A tyrosine on a helix of this plasmid stabilization system protein from Cyanophyceae marks the site, with a phenylalanine beside it and a run of acidic residues along the same helix. The binder is a nanobody, numbered sequentially along its chain. All structures and outcomes here are a model's predictions of binding, not measurements.

Target: MAKNIVFTPEAEDDSDQGYFWYESKKIGLGREFLTAVDACLQRISRNPRIYQTIYKDYRRAVVRRFPYSILYEETTTEVIVYAVFNSRQDPDKWRDRLQ

Starting nanobody: EVQLVESGGGVVQPGGSLRLSCAASGSIFDKYRFAWYRQAPGKQRELVALISRHGGRFSADSVKGRFTISRVNAKDTVYLQMNSLRPEDTALYYCYMFLFLSDDIPDYWGQGTLVTVSS

Predicted structure:
């Protein structure tokens, strides 16, 4: 059973910033980025524990094709996305998003 | 059906200002991200600015500090405030809206509004 995905406002901004950056490089590349993020989210939704925890109950998923990661936590009812961040340029960004 | 209608284009002298409007209808406005693109004659369309569902703003380096995107959800309208206009800003400006978190990412384009910056 797939769980519902909920984004924090900050994680929504992260996704929009990624879209803007890639789309500014090439028309259409922003869509490819969001498609890759969505594919990662679908994997998480179907199996929230597929990625290892990095701190307490928080997990980091790797987005394919793009140097991005998704910081998330599984709750009883849903998956909460806290960040969508460039893991090569800002590997510790997720620490700022916790608590 | 979903429709985007731009307005506010016109002719202005260098250094002048214009405010473009994009009225959206037929959708749940609050769920969409909005962007302004522009296309000058003989050139490729380019992204100018983007606004998130909750008001986060992004703009291209070429217009940063001069153009500001905004949205008023109660009016189902997105704006582009354009200050310190330059001849290079002459283009057809398009409103664009899209969803995130959908396998079928629906997008919609407006018809465009012309901005001419000339002496």
């Amino acid at each position: 059973m797939a769980k519902n995905i909920v984004f924090t406002p900050e994680a929504e901004d992260d996704s929009d910033q990624g879209y803007f950056w890639y789309e500014s490089k090439k028309i259409g590349l922003g869509r490819e980025f969001l498609t890759a993020v969505d594919a990662c989210l679908q994997r998480i939704s179907r199996n929230p524990r597929i990625y290892q925890t990095i701190y307490k109950d928080y997990r980091r998923a790797v987005v394919r094709r793009f140097p991005y990661s998704i910081l998330y936590e599984e709750t009883t009812t849903e998956v909460i996305v806290y960040a969508v961040f460039n893991s090569r340029q800002d590997p510790d960004k997720w620490r700022d998003r916790l608590q | 059906e979903v429709q985007l209608v731009e307005s506010g284009g016109g002719v202005v002298q260098p250094g002048g200002s214009l405010r473009l409007s994009c009225a959206a209808s037929g959708s749940i406005f609050d769920k969409y991200r909005f962007a302004w693109y522009r296309q000058a004659p003989g050139k490729q369309r380019e992204l100018v600015a983007l606004i998130s569902r909750h008001g986060g703003r992004f703009s291209a380096d070429s217009v940063k500090g001069r153009f500001t995107i905004s949205r008023v959800n109660a009016k189902d309208t997105v704006y582009l405030q354009m200050n310190s206009l330059r001849p290079e800003d002459t283009a057809l400006y398009y409103c664009y809206m899209f969803l995130f978190l959908s396998d079928d990412i629906p997008d919609y384009w407006g018809q465009g509004t012309l901005v001419t910056v000339s002496s």

At the start, the binder's Arg33 and Arg53 form salt bridges with target Asp16 and Glu12. Framework Tyr37 hydrogen-bonds to target Tyr19 and Glu23, while Leu47, Leu50 and Phe58 surround target Phe20. In CDR3, Phe98, Phe100 and Leu101 cover a hydrophobic patch around target Phe7 and Leu34, and Asp107 pairs with target Arg31. Each trial adds substitutions to the template, the best design so far.

Trial 1, L50F/H54Y/F98V/S102Y, scores far below the template. CDR3's Tyr102 reaches the hydrophobic patch and hydrogen-bonds to target Ser15, but the pose shifts. Phe50 and Val98 both lose target Tyr19, and Tyr37 loses its hydrogen bonds, so the new packing seems a poor trade.

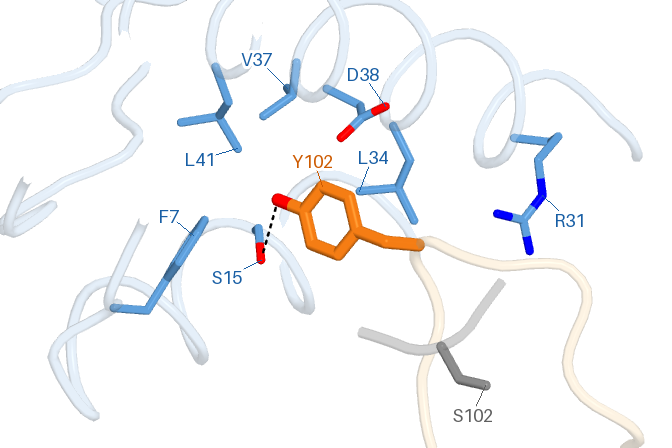
S102Y near target Phe7, Ser15 and Leu34, with the old binder laid onto the new pose (old side chain gray, new orange, target blue). Throughout, dashed lines are the polar contacts of just the one model drawn; the description keeps to bonds found in a majority of the models.

Trial 2, R33Y/L50F/G56Q/D103V, comes out behind in the prediction. In CDR1, Tyr33 swaps the salt bridge for hydrogen bonds to target Glu12 and Asp16. Phe50 keeps leucine's partners, and Val103 removes a like charge near target Asp38. His54 slips off target Pro9, but the contacts reveal no clear culprit.

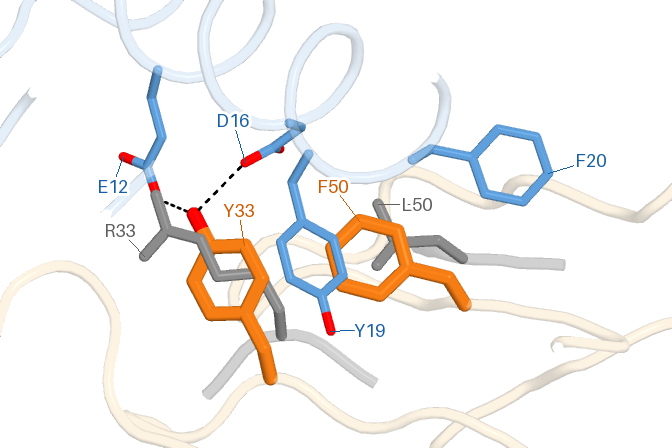
L50F and R33Y with target Glu12, Asp16, Tyr19 and Phe20.

With Y96V/F100L in trial 3, computed binding is essentially unchanged, and the template stays. Tyr96 only grazed the target. Leu100 still lies against target Phe7, Ser15 and Leu34, exchanging Val37 for Glu12, which suggests that an aliphatic side chain can serve here too.

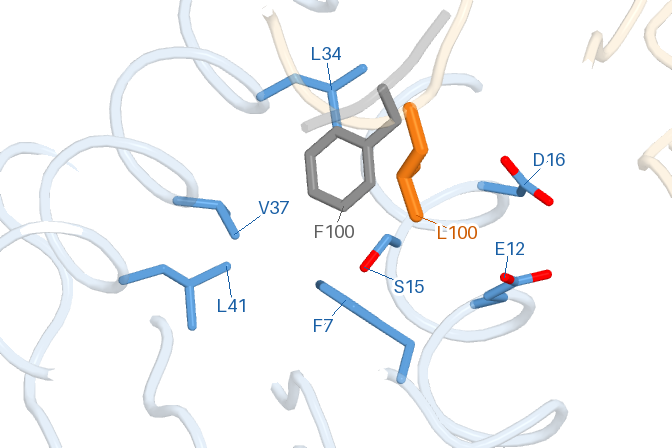
F100L among target Phe7, Glu12, Ser15 and Leu34.

Trial 4, R33N/F98V/S102R/I105N, is much less likely to bind, by the model. Asn33 hardly reaches target Asp16, Val98 and Asn105 make no lasting contact, and Arg102 brings a charge against hydrophobic target Phe7 and Leu34. The pose moves, pulling Tyr37 off target Glu23 and Ile27.

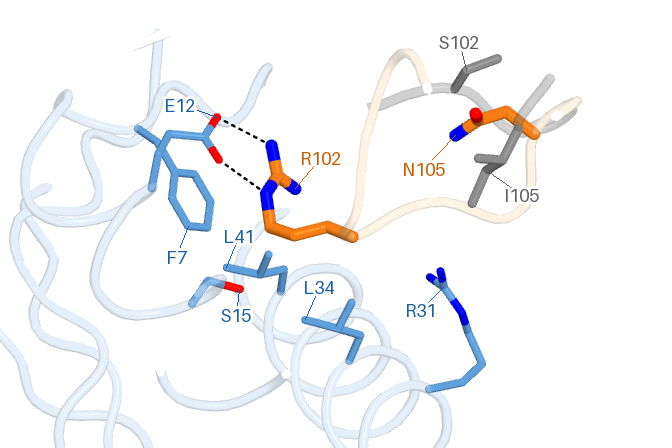
S102R and I105N near target Phe7, Arg31 and Leu34, with the old binder laid onto the new pose.

Trial 5, R33T/R53K/H54N/I105F, outperforms the template in silico and replaces it. Thr33 hydrogen-bonds to target Asp16, so a salt bridge there appears dispensable. In CDR2, Lys53 keeps the bridge to target Glu12, and Asn54 adds a hydrogen bond to it. Where isoleucine barely reached the target, Phe105 rests against Arg31 and Leu34 and hydrogen-bonds to Arg31 through its backbone. Any of these could contribute.

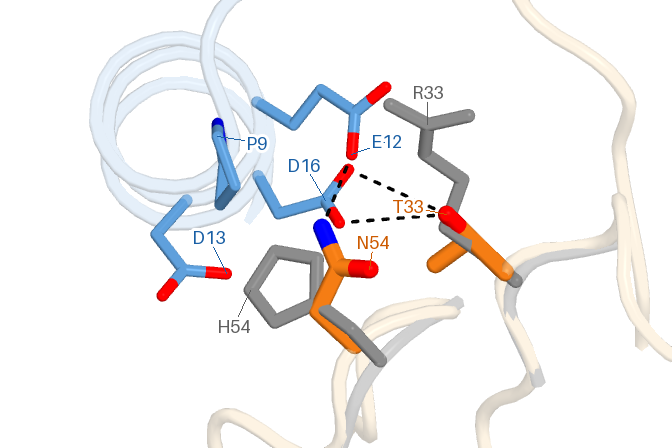
H54N and R33T with target Pro9, Glu12, Asp13 and Asp16.

Computed binding goes up with S52T/G56V in trial 6, and both substitutions join the template. Thr52 keeps serine's hydrogen bond to target Asp13, and both it and Val56 now pack against that residue. Asn54 gains hydrogen bonds to target Asp13 and the Pro9 backbone. These small branched side chains may seat CDR2 more snugly, although Leu50 and Phe58 lose touch with target Asp16.

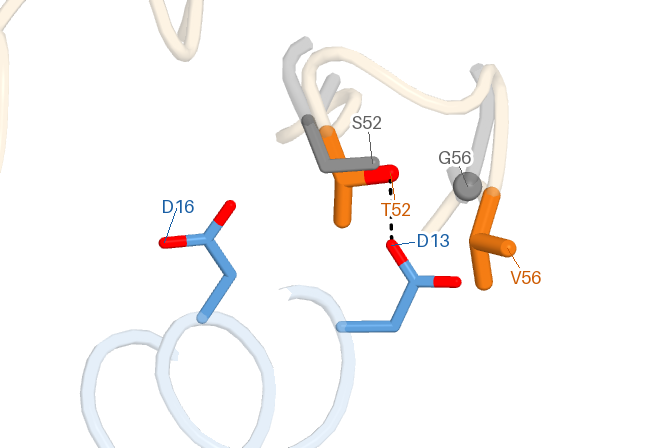
S52T and G56V beside target Asp13 and Asp16.

Trial 7, N54F/F105I, comes out far behind in the prediction. Phe54 lies against target Pro9, Glu12 and Asp13, but its ring cannot supply the amide's hydrogen bonds. Ile105 keeps the backbone bond to target Arg31 while losing the packing there. Both losses may matter.

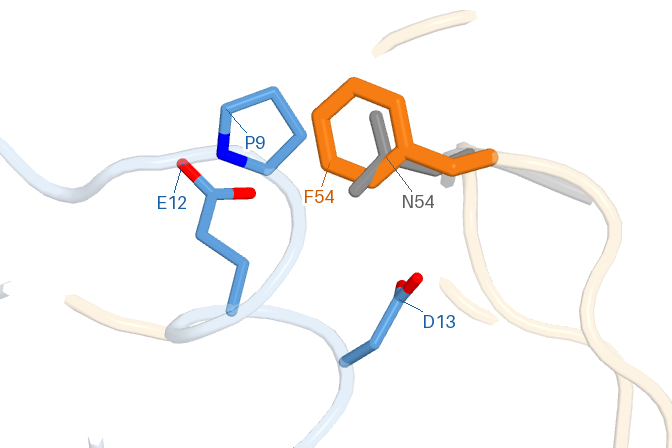
N54F against target Pro9, Glu12 and Asp13.

In trial 8, L50Y/K53N sends computed binding sharply down. Neutral Asn53 gives up the salt bridge to target Glu12, and Tyr50 holds target Phe20 but not Tyr19. The pose shifts and Tyr37's hydrogen bonds break, perhaps because a ring fits leucine's space poorly.

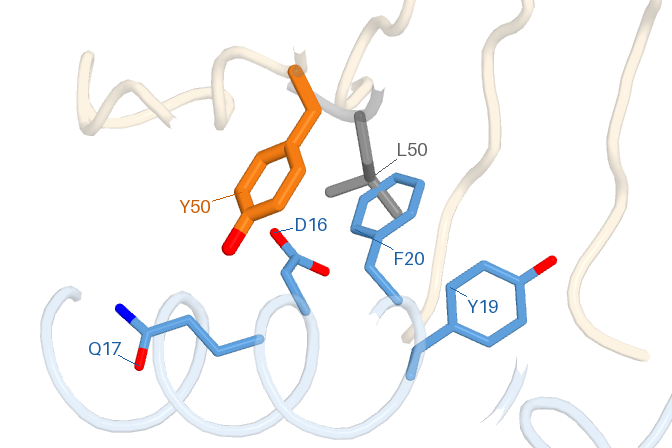
L50Y near target Tyr19 and Phe20.

Trial 9, L50V/S59P/F98Y/F105N, underperforms heavily in silico. Tyr98 preserves phenylalanine's contacts, but the shorter Val50 misses target Tyr19, and polar Asn105 only brushes target Arg31. Phe100 also leaves target Leu34, Val37 and Asp38. Thinner hydrophobic coverage is a plausible cause.

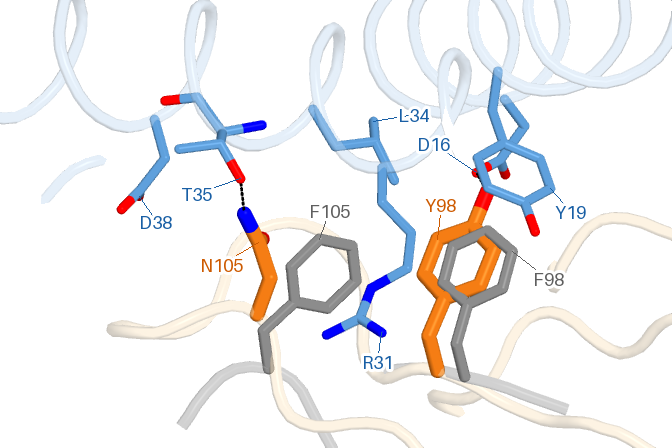
F98Y and F105N with target Tyr19, Arg31 and Leu34.

The F98R/D107K variant of trial 10 is far less likely to bind, by the model. Arg98 abandons target Leu34 for Phe20, and Lys107 cannot pair with the equally positive target Arg31. Both charges look ill suited to this area, and the shifted pose costs Tyr37 its hydrogen bonds.

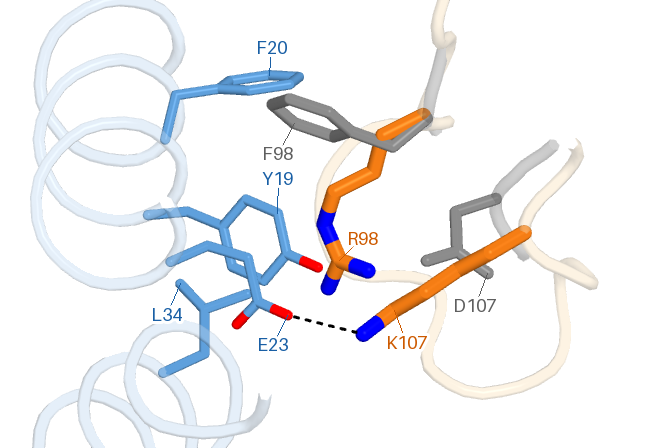
F98R and D107K near target Tyr19, Phe20 and Leu34, with the old binder laid onto the new pose.

Trial 11, N54S/V56F/L101V/F105Y, scores well below the template. Ser54 retains only the hydrogen bond to target Asp13, a residue that Phe56 scarcely touches. Val101 still meets target Phe7, but Tyr105 has no stable contact, despite differing from phenylalanine by just a hydroxyl. The gains of trials 5 and 6 seem partly undone.

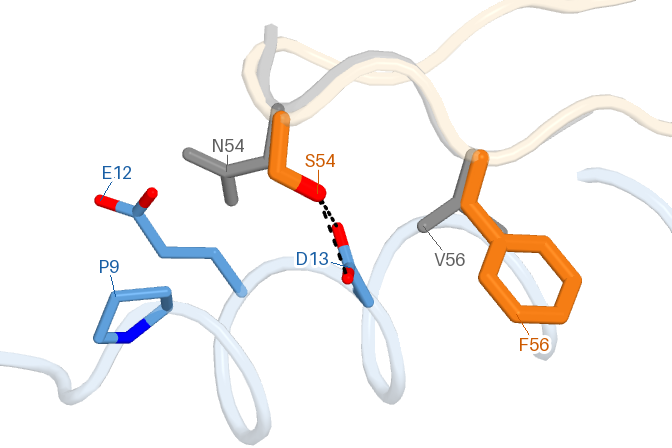
N54S and V56F with target Pro9, Glu12 and Asp13.

For K53Y/Y96I in trial 12, computed binding drops steeply. Tyr53 hydrogen-bonds to target Glu12 but forfeits the salt bridge, and Thr52 stops packing against target Asp13. Since valine was tolerated at 96 in trial 3, the missing charge is the likelier cause, though it is not tested alone.

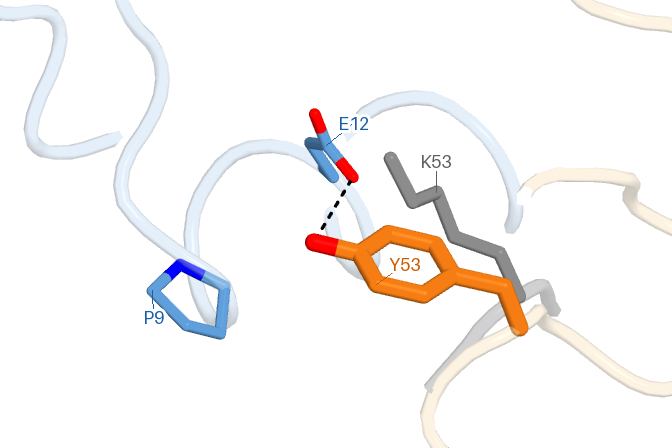
K53Y beside target Pro9 and Glu12.

Trial 13, F58Y/S59V/F98V/L101F, falls a long way behind in the prediction. Tyr58 and Val59 change little. Phe101 spreads from target Phe7 to Ser15, Val37, Asp38 and Leu41, largely taking ground that Phe100 loses. Meanwhile Val98 reaches neither target Tyr19 nor Leu34, so the larger ring may only be rearranging a weakened loop.

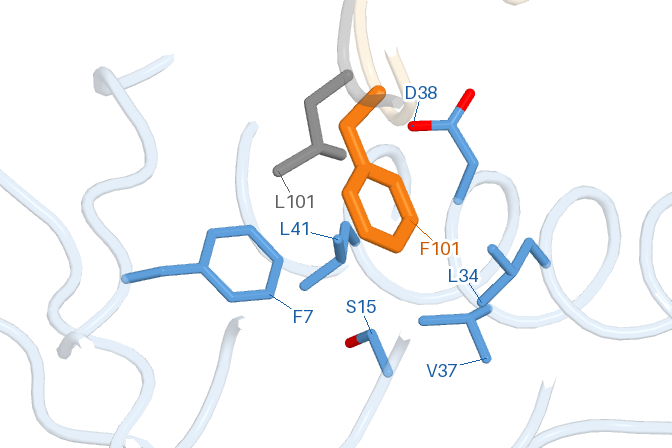
L101F among target Phe7, Ser15, Val37, Asp38 and Leu41.

Trial 14, N54M/F98V/F100N/L101Y, underperforms badly in silico. The model cannot place this binder with confidence, so there are no new contacts to read. Removing Asn54's amide along with the rings of Phe98 and Phe100 plausibly weakens the acidic and hydrophobic parts of the interface at once.

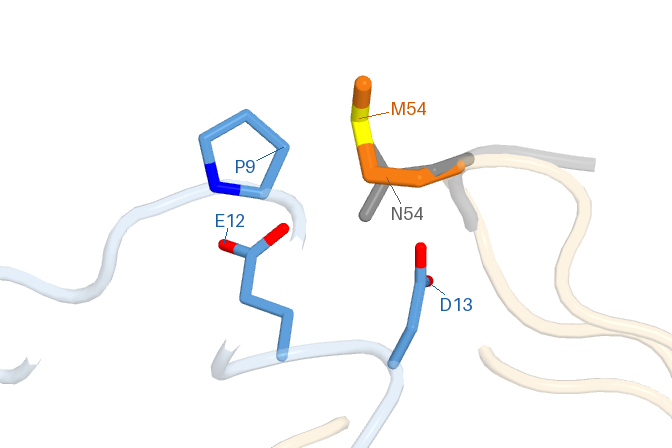
N54M near target Pro9, Glu12 and Asp13, with the variant laid onto the earlier design's pose.

Trial 15, L50F/T52S, scores far below the template. Ser52 keeps the hydrogen bond to target Asp13 but loses threonine's packing. Phe50 trades target Tyr19 for Gln17, and Tyr37 loses its hydrogen bonds to target Tyr19 and Glu23. That resembles trial 8, although trial 2 shows that phenylalanine does not always disturb these contacts.

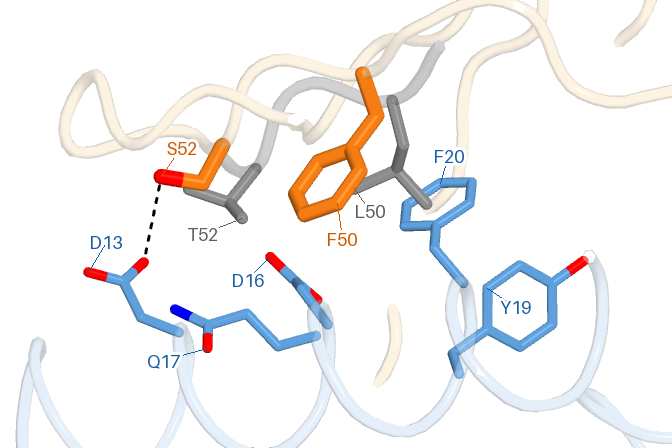
L50F and T52S with target Asp13, Gln17, Tyr19 and Phe20.

L101P/D104G, in trial 16, finishes about level in the prediction and is not adopted. Pro101 still touches target Phe7, and Asp104 had little contact to lose. Phe105 lets go of target Arg31, perhaps offset by Tyr96 hydrogen-bonding to it and Phe100 reaching target Leu41.

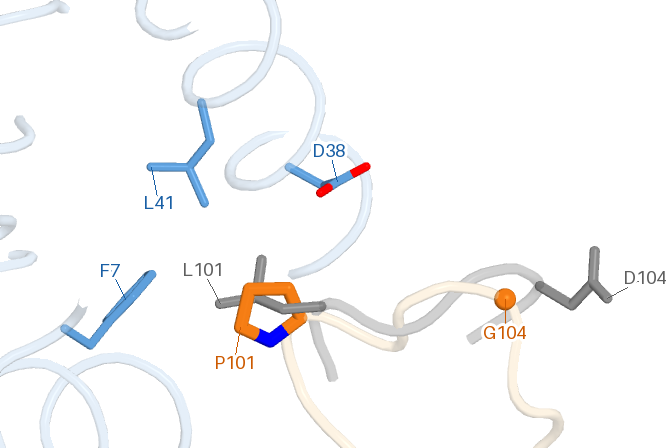
L101P and D104G near target Phe7, Asp38 and Leu41.

The best design overall is the template from trial 6, carrying R33T/S52T/R53K/H54N/G56V/I105F. Its modelled interface is confident, and it is predicted to be much more likely to bind than the start.

Final nanobody: EVQLVESGGGVVQPGGSLRLSCAASGSIFDKYTFAWYRQAPGKQRELVALITKNGVRFSADSVKGRFTISRVNAKDTVYLQMNSLRPEDTALYYCYMFLFLSDDFPDYWGQGTLVTVSS

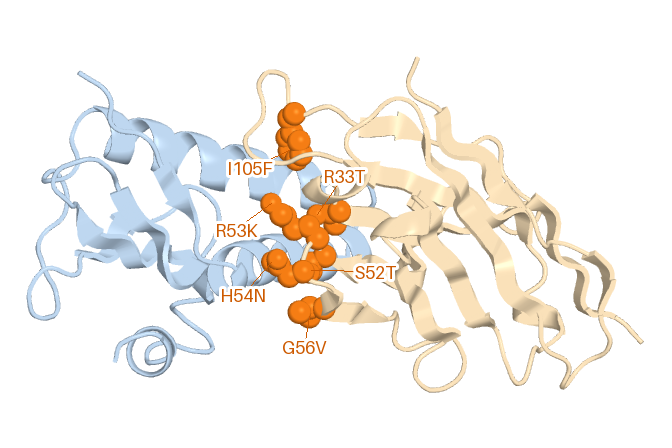
The final complex, with the target pale blue, the binder pale orange and side chains that differ from the start as orange spheres.

Along the target's acidic stretch, the predictions favor compact hydrogen-bonding side chains and a well-placed positive charge. That means Thr33 for target Asp16, Thr52 and Asn54 for Asp13, and Lys53 for Glu12, with Val56 adding packing. Around target Tyr19, Phe20 and Glu23, they favor keeping the binder's Tyr37, Leu47, Leu50 and Phe58.

Over the target's Phe7 and Leu34 patch, the model prefers hydrophobic CDR3 residues: Phe98, Phe105, and phenylalanine or leucine at 100, with Asp107 facing target Arg31. Position 101 appears more forgiving.

The changes to avoid are resizing Leu50, shrinking or charging Phe98, neutralizing position 53, and replacing Asn54 or Phe105. Each appears only in variants predicted to bind less well, though always alongside other substitutions. New contacts deserve particular suspicion when they come at the cost of Tyr37's hydrogen bonds.